User: The site on this bacterial macro domain-containing protein mixes aromatic side chains with glycine-rich loops whose backbone offers hydrogen bonds. How does a nanobody satisfy both kinds of chemistry?

The target is: MGENEIFVFGSNVNGYHGGGAARFAMNNFGAVWGNGEGLQGSSYAIPTMEGLDNMQNAVKRFYLFARAHENYKFYVTPIACGIAGYKPEEIAPMFLEIAHLDNVFLPLSFWKVLTDKMLQL

The starting nanobody is: QVQLVESGGGLVQAGASLRLSCAASGSISDNGTSAMGWYRQAPGKQRELVAAIIMDYGLTNYADSVKGRFTISRDRAKNMVYLQMNSLKPEDTAVYYCNFYEFDDDEEDESWGQGTQVTVSS

The two are predicted to dock like this:
């Protein structure tokens, strides 16, 4: 689509985009072999294979990037829920702050988790 | 587990148009984010991307060789994807394969159609 539309995918830290959403991003949206985090082509990599603490830090860096680039629209896949093997209940809470940004679009599976959390207060 | 049914191929002259259709059916996740698209393979060449679309978001990608001539579109409710191919060239001659991919499945199961022949004579 446009240069300002960004496909957000889960990656390993080394950027070895050999499978899953990472391979799709490399074939379709300009993801770069060897680049494991951040903007690349019309895509953004979030490292997801190095444990939950490291992933939460990476999601925070994505939040700060997306907040600083209001001209981009970010379309998030169910990151870490493919090859990395996590469930949306484990990952979606990391996106709570991001859910408030107007320029970030989250998958339905993440919204279901976030909406349930918001209603249980 | 996902079956793909392609249609619309054929023999045409250069400059003509064709429209390919592909329907996906089977075990498609209700909560998943998925993509569909078209790849092509000419004799003796590697399979190459033609166009892809993210079904949930409508994001598209095109190979440089088809930009401005081909248009991918989708019908989310029917799990269908279409490829409108205008201004066809002999270089577009290939078998065109429909593809389906779900992003929340770590099995890396791409589903492929059987292919439909497109032949563009000069």
């Amino acid at each position: 689509m446009g240069e300002n539309e960004i496909f957000v995918f889960g990656s390993n830290v080394n950027g070895y985009h050999g499978g899953g959403a990472a391979r799709f991003a490399m074939n379709n949206f300009g993801a770069v072999w060897g680049n494991g985090e951040g903007l690349q082509g019309s895509s953004y990599a979030i490292p997801t294979m190095e444990g939950l603490d490291n992933m939460q830090n990476a999601v925070k860096r994505f939040y700060l990037f997306a907040r600083a680039h209001e001209n981009y629209k970010f379309y998030v896949t169910p990151i870490a829920c493919g090859i990395a093997g996590y469930k949306p209940e484990e990952i979606a809470p990391m996106f709570l702050e991001i859910a408030h940004l107007d320029n970030v679009f989250l998958p339905l599976s993440f919204w279901k988790v976030l909406t349930d959390k918001m209603l249980q207060l | 587990q996902v079956q793909l049914v392609e249609s619309g191929g054929g023999l045409v002259q250069a400059g003509a148009s064709l429209r390919l259709s592909c329907a996906a059916s089977g075990s498609i996740s209700d909560n998943g984010t998925s993509a569909m698209g078209w790849y092509r393979q000419a004799p003796g060449k590697q399979r190459e991307l033609v166009a892809a679309i993210i079904m949930d978001y409508g994001l598209t990608n095109y190979a440089d060789s088809v930009k401005g001539r081909f248009t991918i579109s989708r019908d989310r409710a029917k799990n269908m994807v279409y490829l409108q191919m205008n201004s066809l060239k002999p270089e577009d001659t290939a078998v065109y394969y429909c593809n389906f991919y779900e992003f929340d499945d770590d099995e890396e199961d791409e589903s492929w159609g059987q292919g439909t022949q497109v032949t563009v004579s000069s």

Expert: It has to cover greasy surfaces while finding partners for the polar groups it buries. All structures and binding effects here are computed, not measured. Numbering runs sequentially along each chain, without an antibody scheme.

User: What does mutating the binder's alanine 35 to leucine and aspartate 106 to glutamine do to affinity?

Expert: It sharply reduces predicted affinity. In CDR1, Leu35 rests on target Phe24 as alanine does, but the pose shifts and the binder's Ile54 loses that ring. In CDR3, Gln106 grazes target Gly19 and Gly20 instead of Gly82 and Ile83. Leucine may crowd the site, though neither mutation is tested alone.

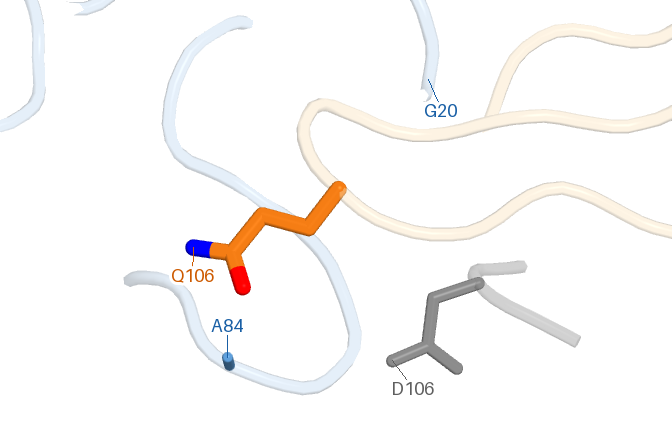
Aspartate 106 to glutamine near target Gly20 and Ala84, old binder overlaid on the new pose, with the old side chain gray, the new orange and target residues blue. Each close-up shows one of several predicted models, with close polar atoms joined by dashes; the text counts only contacts that most of the models share.

User: What is the net effect of isoleucine 54 to serine with leucine 59 to valine?

Expert: A large predicted loss, with no reliable pose. In the parent sequence, these CDR2 residues cover much hydrophobic surface: Ile54 meets target Phe7, Phe24 and Phe29, and Leu59 meets target Met1, Glu5 and Tyr75. Smaller side chains probably leave gaps.

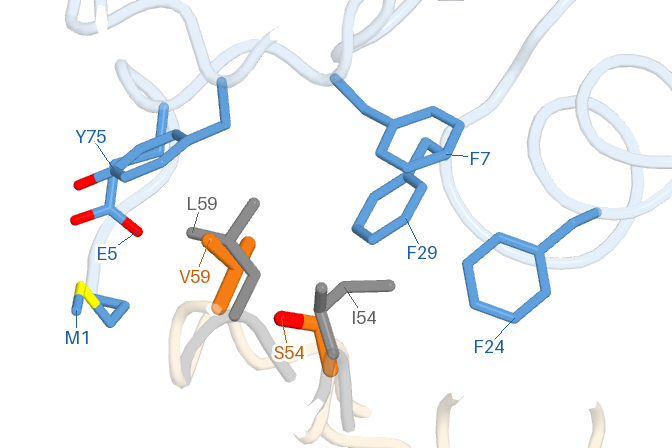
Isoleucine 54 to serine and leucine 59 to valine, with target Phe7, Phe24, Phe29 and Tyr75.

User: Can a candidate with phenylalanine 103 to threonine out-bind the parent sequence?

Expert: No, it is predicted to fall far short, and its placement is uncertain. The original CDR3 ring nestles against target Phe7, Ala21, Phe24 and Thr77. Small, polar threonine presumably cannot fill that space.

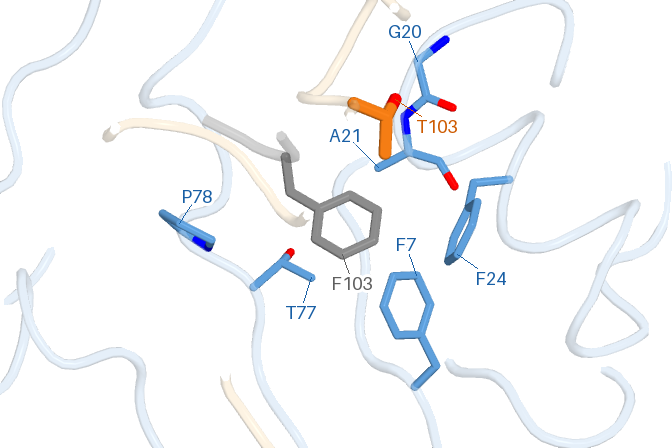
Phenylalanine 103 to threonine, with target Phe7, Ala21, Phe24 and Thr77.

User: What does aspartate 104 to serine do to affinity?

Expert: It reduces computed affinity. Asp104 lies against target Pro78, whereas serine only brushes Pro78, Cys81 and Gly82. CDR1 also loses its packing on target Lys112 and Pro78, so the aspartate may help seat the neighbouring loop.

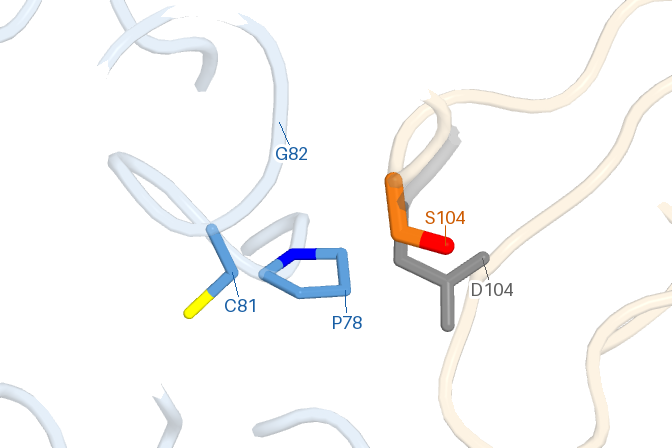
Aspartate 104 to serine, with target Pro78, Cys81 and Gly82.

User: What is the net effect of tyrosine 57 to glutamine with asparagine 61 to aspartate?

Expert: A large modelled loss, without a trustworthy pose. In the parent's CDR2, Tyr57 lies on target Tyr75, Val76 and Phe105 and hydrogen-bonds to the backbone of the latter two. Asn61 bonds to target Asn28, including its backbone. Losing the ring could matter, as could replacing an amide donor with a charged acceptor.

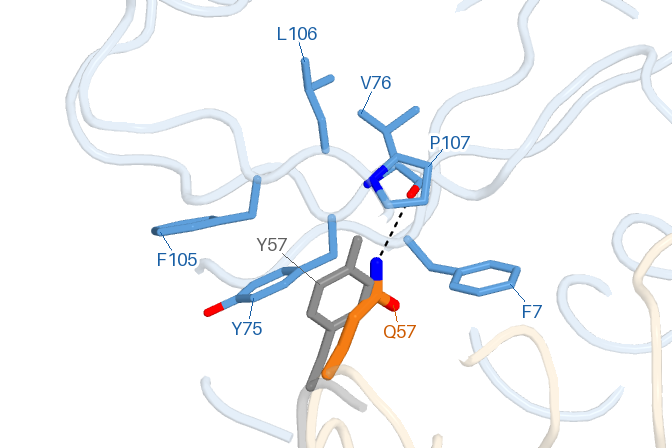
Tyrosine 57 to glutamine, with target Tyr75, Val76 and Phe105.

User: Can alanine 35 to phenylalanine with glycine 58 to arginine beat the parent sequence?

Expert: No, predicted binding is far weaker and no dependable pose emerges. Ala35 already reaches target Phe24, so a ring may not fit, echoing the leucine candidate. Gly58 has no stable target contact, but its flexibility could matter to CDR2, so the cause stays open.

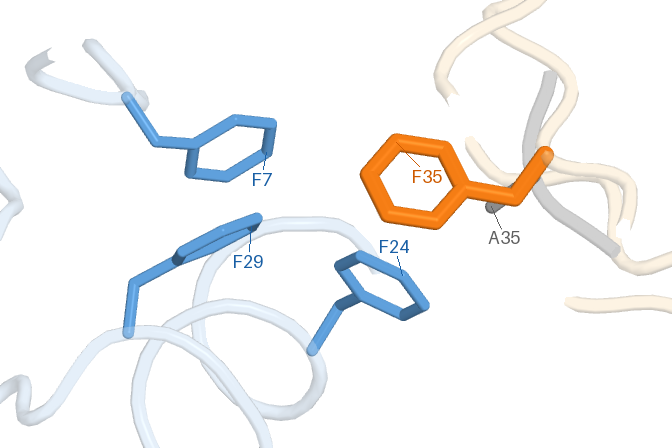
Alanine 35 to phenylalanine, with target Phe7, Phe24 and Phe29.

User: What do threonine 33 to alanine and tyrosine 57 to phenylalanine do to affinity?

Expert: They leave predicted affinity about the same. Ala33 keeps threonine's contact with target Pro78. Phe57 gives up the hydroxyl's hydrogen bonds but extends its packing to target Leu106 and Pro107, perhaps an even trade. The parent sequence stays.

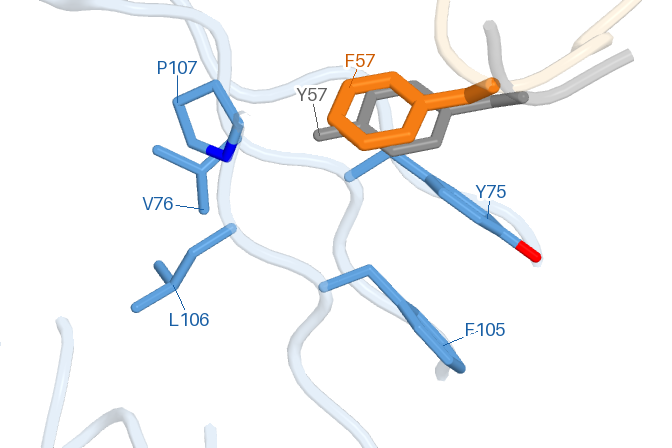
Tyrosine 57 to phenylalanine, with target Tyr75, Val76, Phe105, Leu106 and Pro107.

User: What is the net effect of tyrosine 57 to asparagine?

Expert: Essentially none in the prediction, so the parent sequence stays. Asn57 retains only target Tyr75, but the pose shifts and the binder's Leu59 picks up target Phe7 and Phe29, which may compensate. The ring looks dispensable here, casting suspicion on aspartate 61 in the earlier pair without proving it responsible.

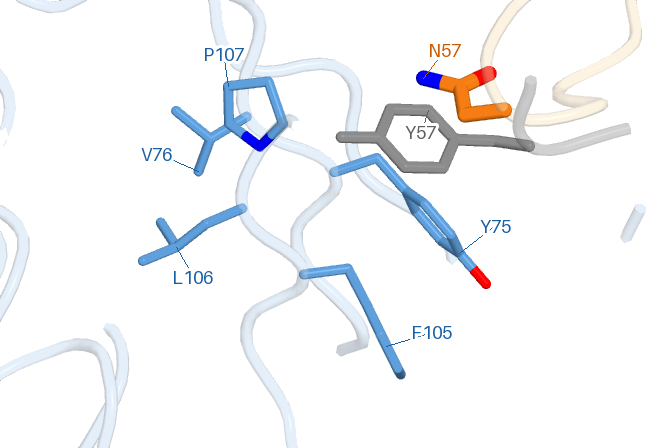
Tyrosine 57 to asparagine, with target Tyr75, Val76 and Phe105.

User: Can glutamate 108 to aspartate out-bind the parent sequence?

Expert: Yes, it is predicted to, and it becomes the new parent. This CDR3 residue keeps its hydrogen bond to the target's Gly20 backbone and its contact with Ile83, and adds a salt bridge to target Arg23. The shorter side chain apparently places the charge better, outweighing the binder's lost Tyr101 bond to Gly20.

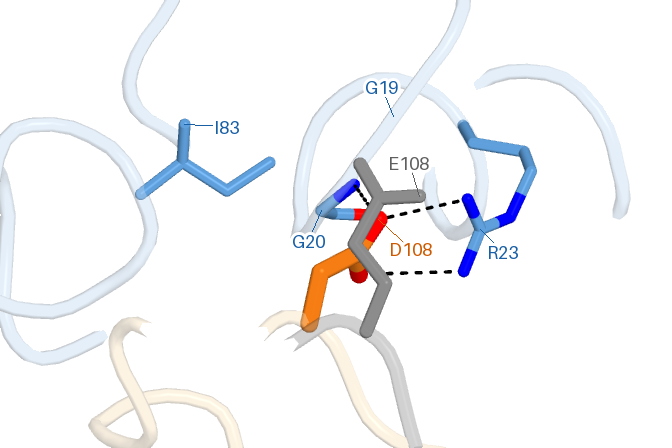
Glutamate 108 to aspartate, with target Gly20, Arg23 and Ile83.

User: What do aspartate 56 to glutamate, tyrosine 101 to leucine and aspartate 106 to phenylalanine do to affinity?

Expert: They raise predicted affinity, and all are carried forward. Glu56 just reaches target Pro107 and Leu108, where aspartate has no lasting contact. Leu101 sits on target Phe24, whereas tyrosine sits on Gly20. Phe106 replaces a glancing contact with packing on target Ser11, Asn12 and Met49, plus a backbone hydrogen bond to Gly20. The pose shifts, and the binder's Asp104 pairs backbones with target Ala21. CDR3 seems better seated, but no single mutation can take the credit.

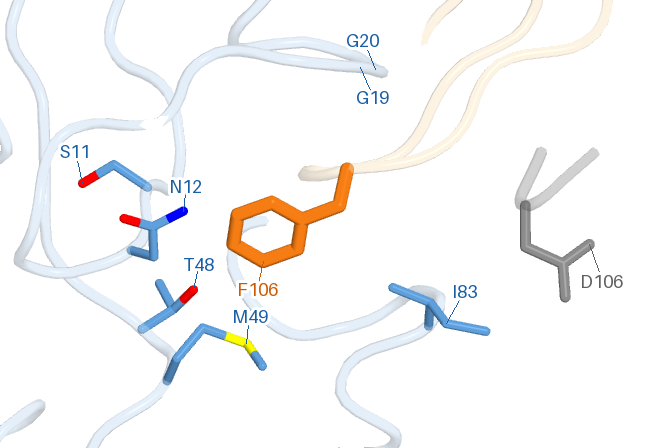
Aspartate 106 to phenylalanine, old binder overlaid on the new pose, with target Ser11, Asn12, Gly20 and Met49.

User: What is the net effect of glycine 32 to leucine with tyrosine 57 to phenylalanine?

Expert: A predicted gain, making this the parent sequence. In CDR1, Leu32 skims target Gly82, where glycine has no regular partner. Phe57 again trades hydrogen bonds for hydrophobic contact with target Leu106 and Pro107. Since it appeared in a tie earlier, the gain could reflect the leucine or the altered pose.

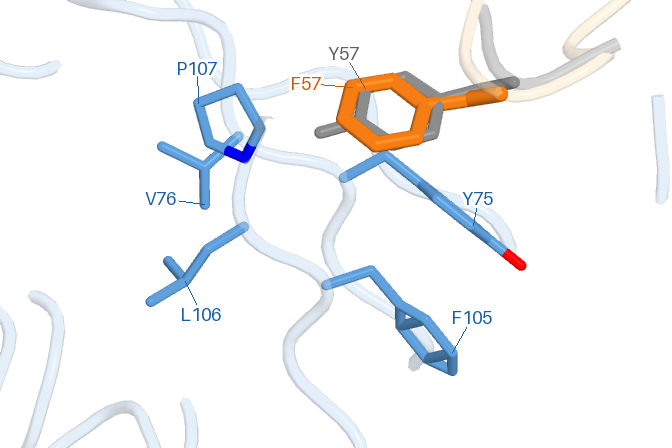
Tyrosine 57 to phenylalanine, with target Tyr75, Val76, Leu106 and Pro107.

User: Can leucine 32 to serine, leucine 101 to threonine and aspartate 104 to isoleucine together beat that parent?

Expert: No, the candidate is modelled to fall far short. Ser32 grazes target Pro78 instead of Gly82, and Thr101 lets go of target Phe24. Ile104 lies against target Cys81 and Gly82 but lacks aspartate's hydrogen bonds to the Ala21 and Ile83 backbones. Either CDR3 loss could plausibly contribute.

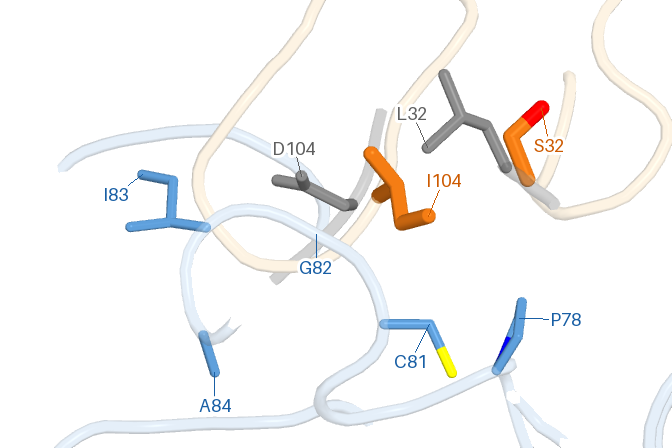
Aspartate 104 to isoleucine and leucine 32 to serine, with target Pro78, Cys81, Gly82 and Ile83.

User: What do threonine 33 to asparagine, threonine 60 to phenylalanine and aspartate 105 to asparagine do to affinity?

Expert: They greatly reduce computed affinity. Asn33 touches target Pro78 more closely than threonine, and Phe60 still bonds to the target's Met1 backbone. The striking change is in CDR3: Asp105 fits against target Gly10 and Ile79 and hydrogen-bonds to Ala21, Thr48 and Ala80, while Asn105 holds none of these and the pose shifts. That makes it the likeliest cause, though it is not isolated.

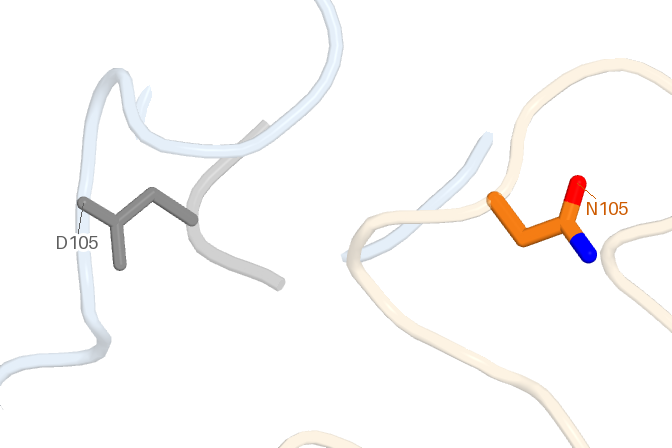
Aspartate 105 to asparagine, old binder overlaid on the new pose, with no target residue near enough to draw.

User: What is the net effect of aspartate 104 to asparagine?

Expert: A large predicted loss. Asn104 keeps the bond to the target's Ile83 backbone and contacts Gly82, but the backbone pairing with Ala21 disappears. The binder's Asp105 also leaves target Gly10. Asparagine is nearly aspartate's size, so the negative charge probably helps hold this loop in place, consistent with the serine and isoleucine candidates.

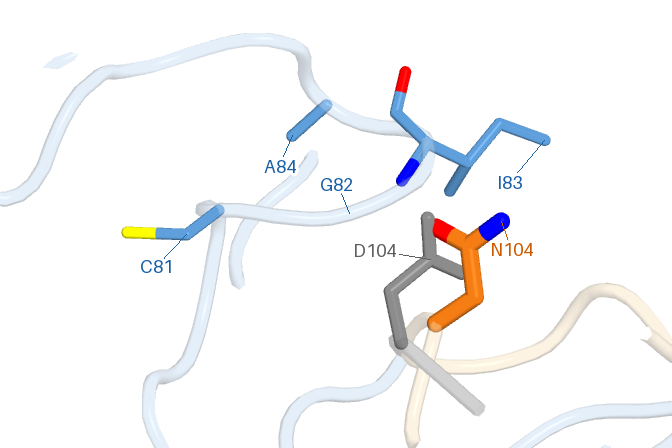
Aspartate 104 to asparagine, with target Gly82 and Ile83.

User: Can threonine 33 to alanine, on its own, out-bind the parent sequence?

Expert: No, it is predicted to be far weaker. Threonine only brushes target Thr77 and Pro78, and alanine rests on Pro78, so local contacts do not explain the drop. Elsewhere, the binder's Leu59, Thr60 and Phe103 lose contacts with target Phe7, Met1 and Gly20, respectively. This mutation was part of a tie in the starting sequence, so its effect seems to depend on context.

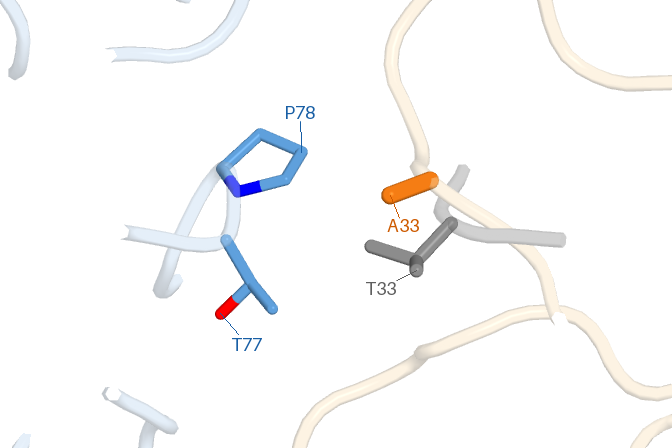
Threonine 33 to alanine, with target Thr77 and Pro78.

User: What do phenylalanine 106 to aspartate and glutamate 107 to serine do to affinity?

Expert: They sharply reduce expected affinity. Phe106's packing on target Met49 and backbone bond to Gly20 vanish, as does Glu107's light touch on target Gly19, Gly20 and Ile83. Neither replacement finds a steady partner. Losing the ring is the more likely cause, although the two mutations are not separated.

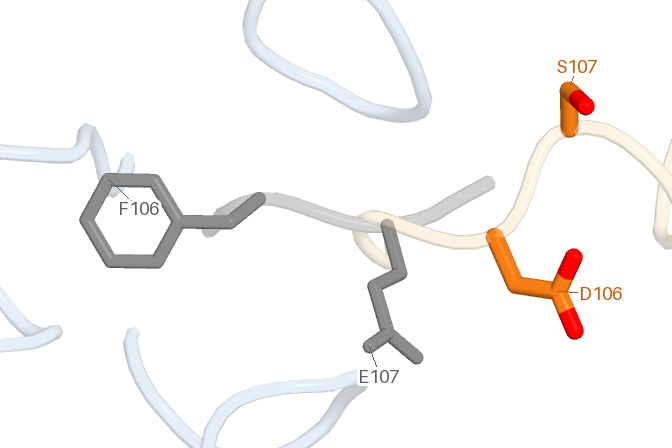
Phenylalanine 106 to aspartate and glutamate 107 to serine, old binder overlaid on the new pose, with no target residue near enough to draw.

User: Which candidate is best overall?

Expert: The one combining glycine 32 to leucine, aspartate 56 to glutamate, tyrosine 57 to phenylalanine, tyrosine 101 to leucine, aspartate 106 to phenylalanine and glutamate 108 to aspartate. It is predicted to bind far better than the start, with a confidently modelled interface.

Its sequence is: QVQLVESGGGLVQAGASLRLSCAASGSISDNLTSAMGWYRQAPGKQRELVAAIIMEFGLTNYADSVKGRFTISRDRAKNMVYLQMNSLKPEDTAVYYCNFLEFDDFEDDESWGQGTQVTVSS

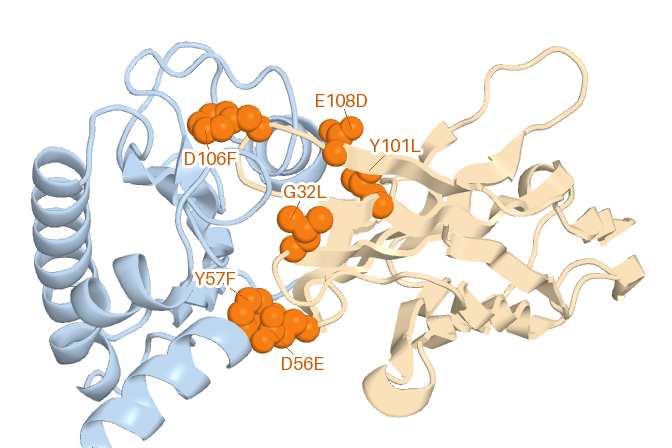
The whole final complex, target pale blue and binder pale orange, with side chains that differ from the start as orange spheres.

User: So what does this target want from a binder?

Expert: The predictions favor hydrophobic cover over the target's Phe7, Phe24 and Phe29, supplied by the binder's Ile54, Leu59, Leu101 and especially Phe103, with small Ala35 alongside. At the edge, binder Phe57 suits the target's Tyr75 and Pro107 region, though that position tolerates some variety, and binder Asn61 pairs with target Asn28.

Along the target's glycine-rich loops, they favor an acidic CDR3: Asp104 and Asp105 for hydrogen bonds, Phe106 against target Met49, and Asp108 reaching target Arg23.

They disfavor shrinking binder position 103, neutralizing 104, or replacing Thr33 with alanine in the final design. On the weaker evidence of combined mutations, they also argue against bulk at 35, smaller side chains at 54 and 59, aspartate at 61, and giving up Asp105 or Phe106.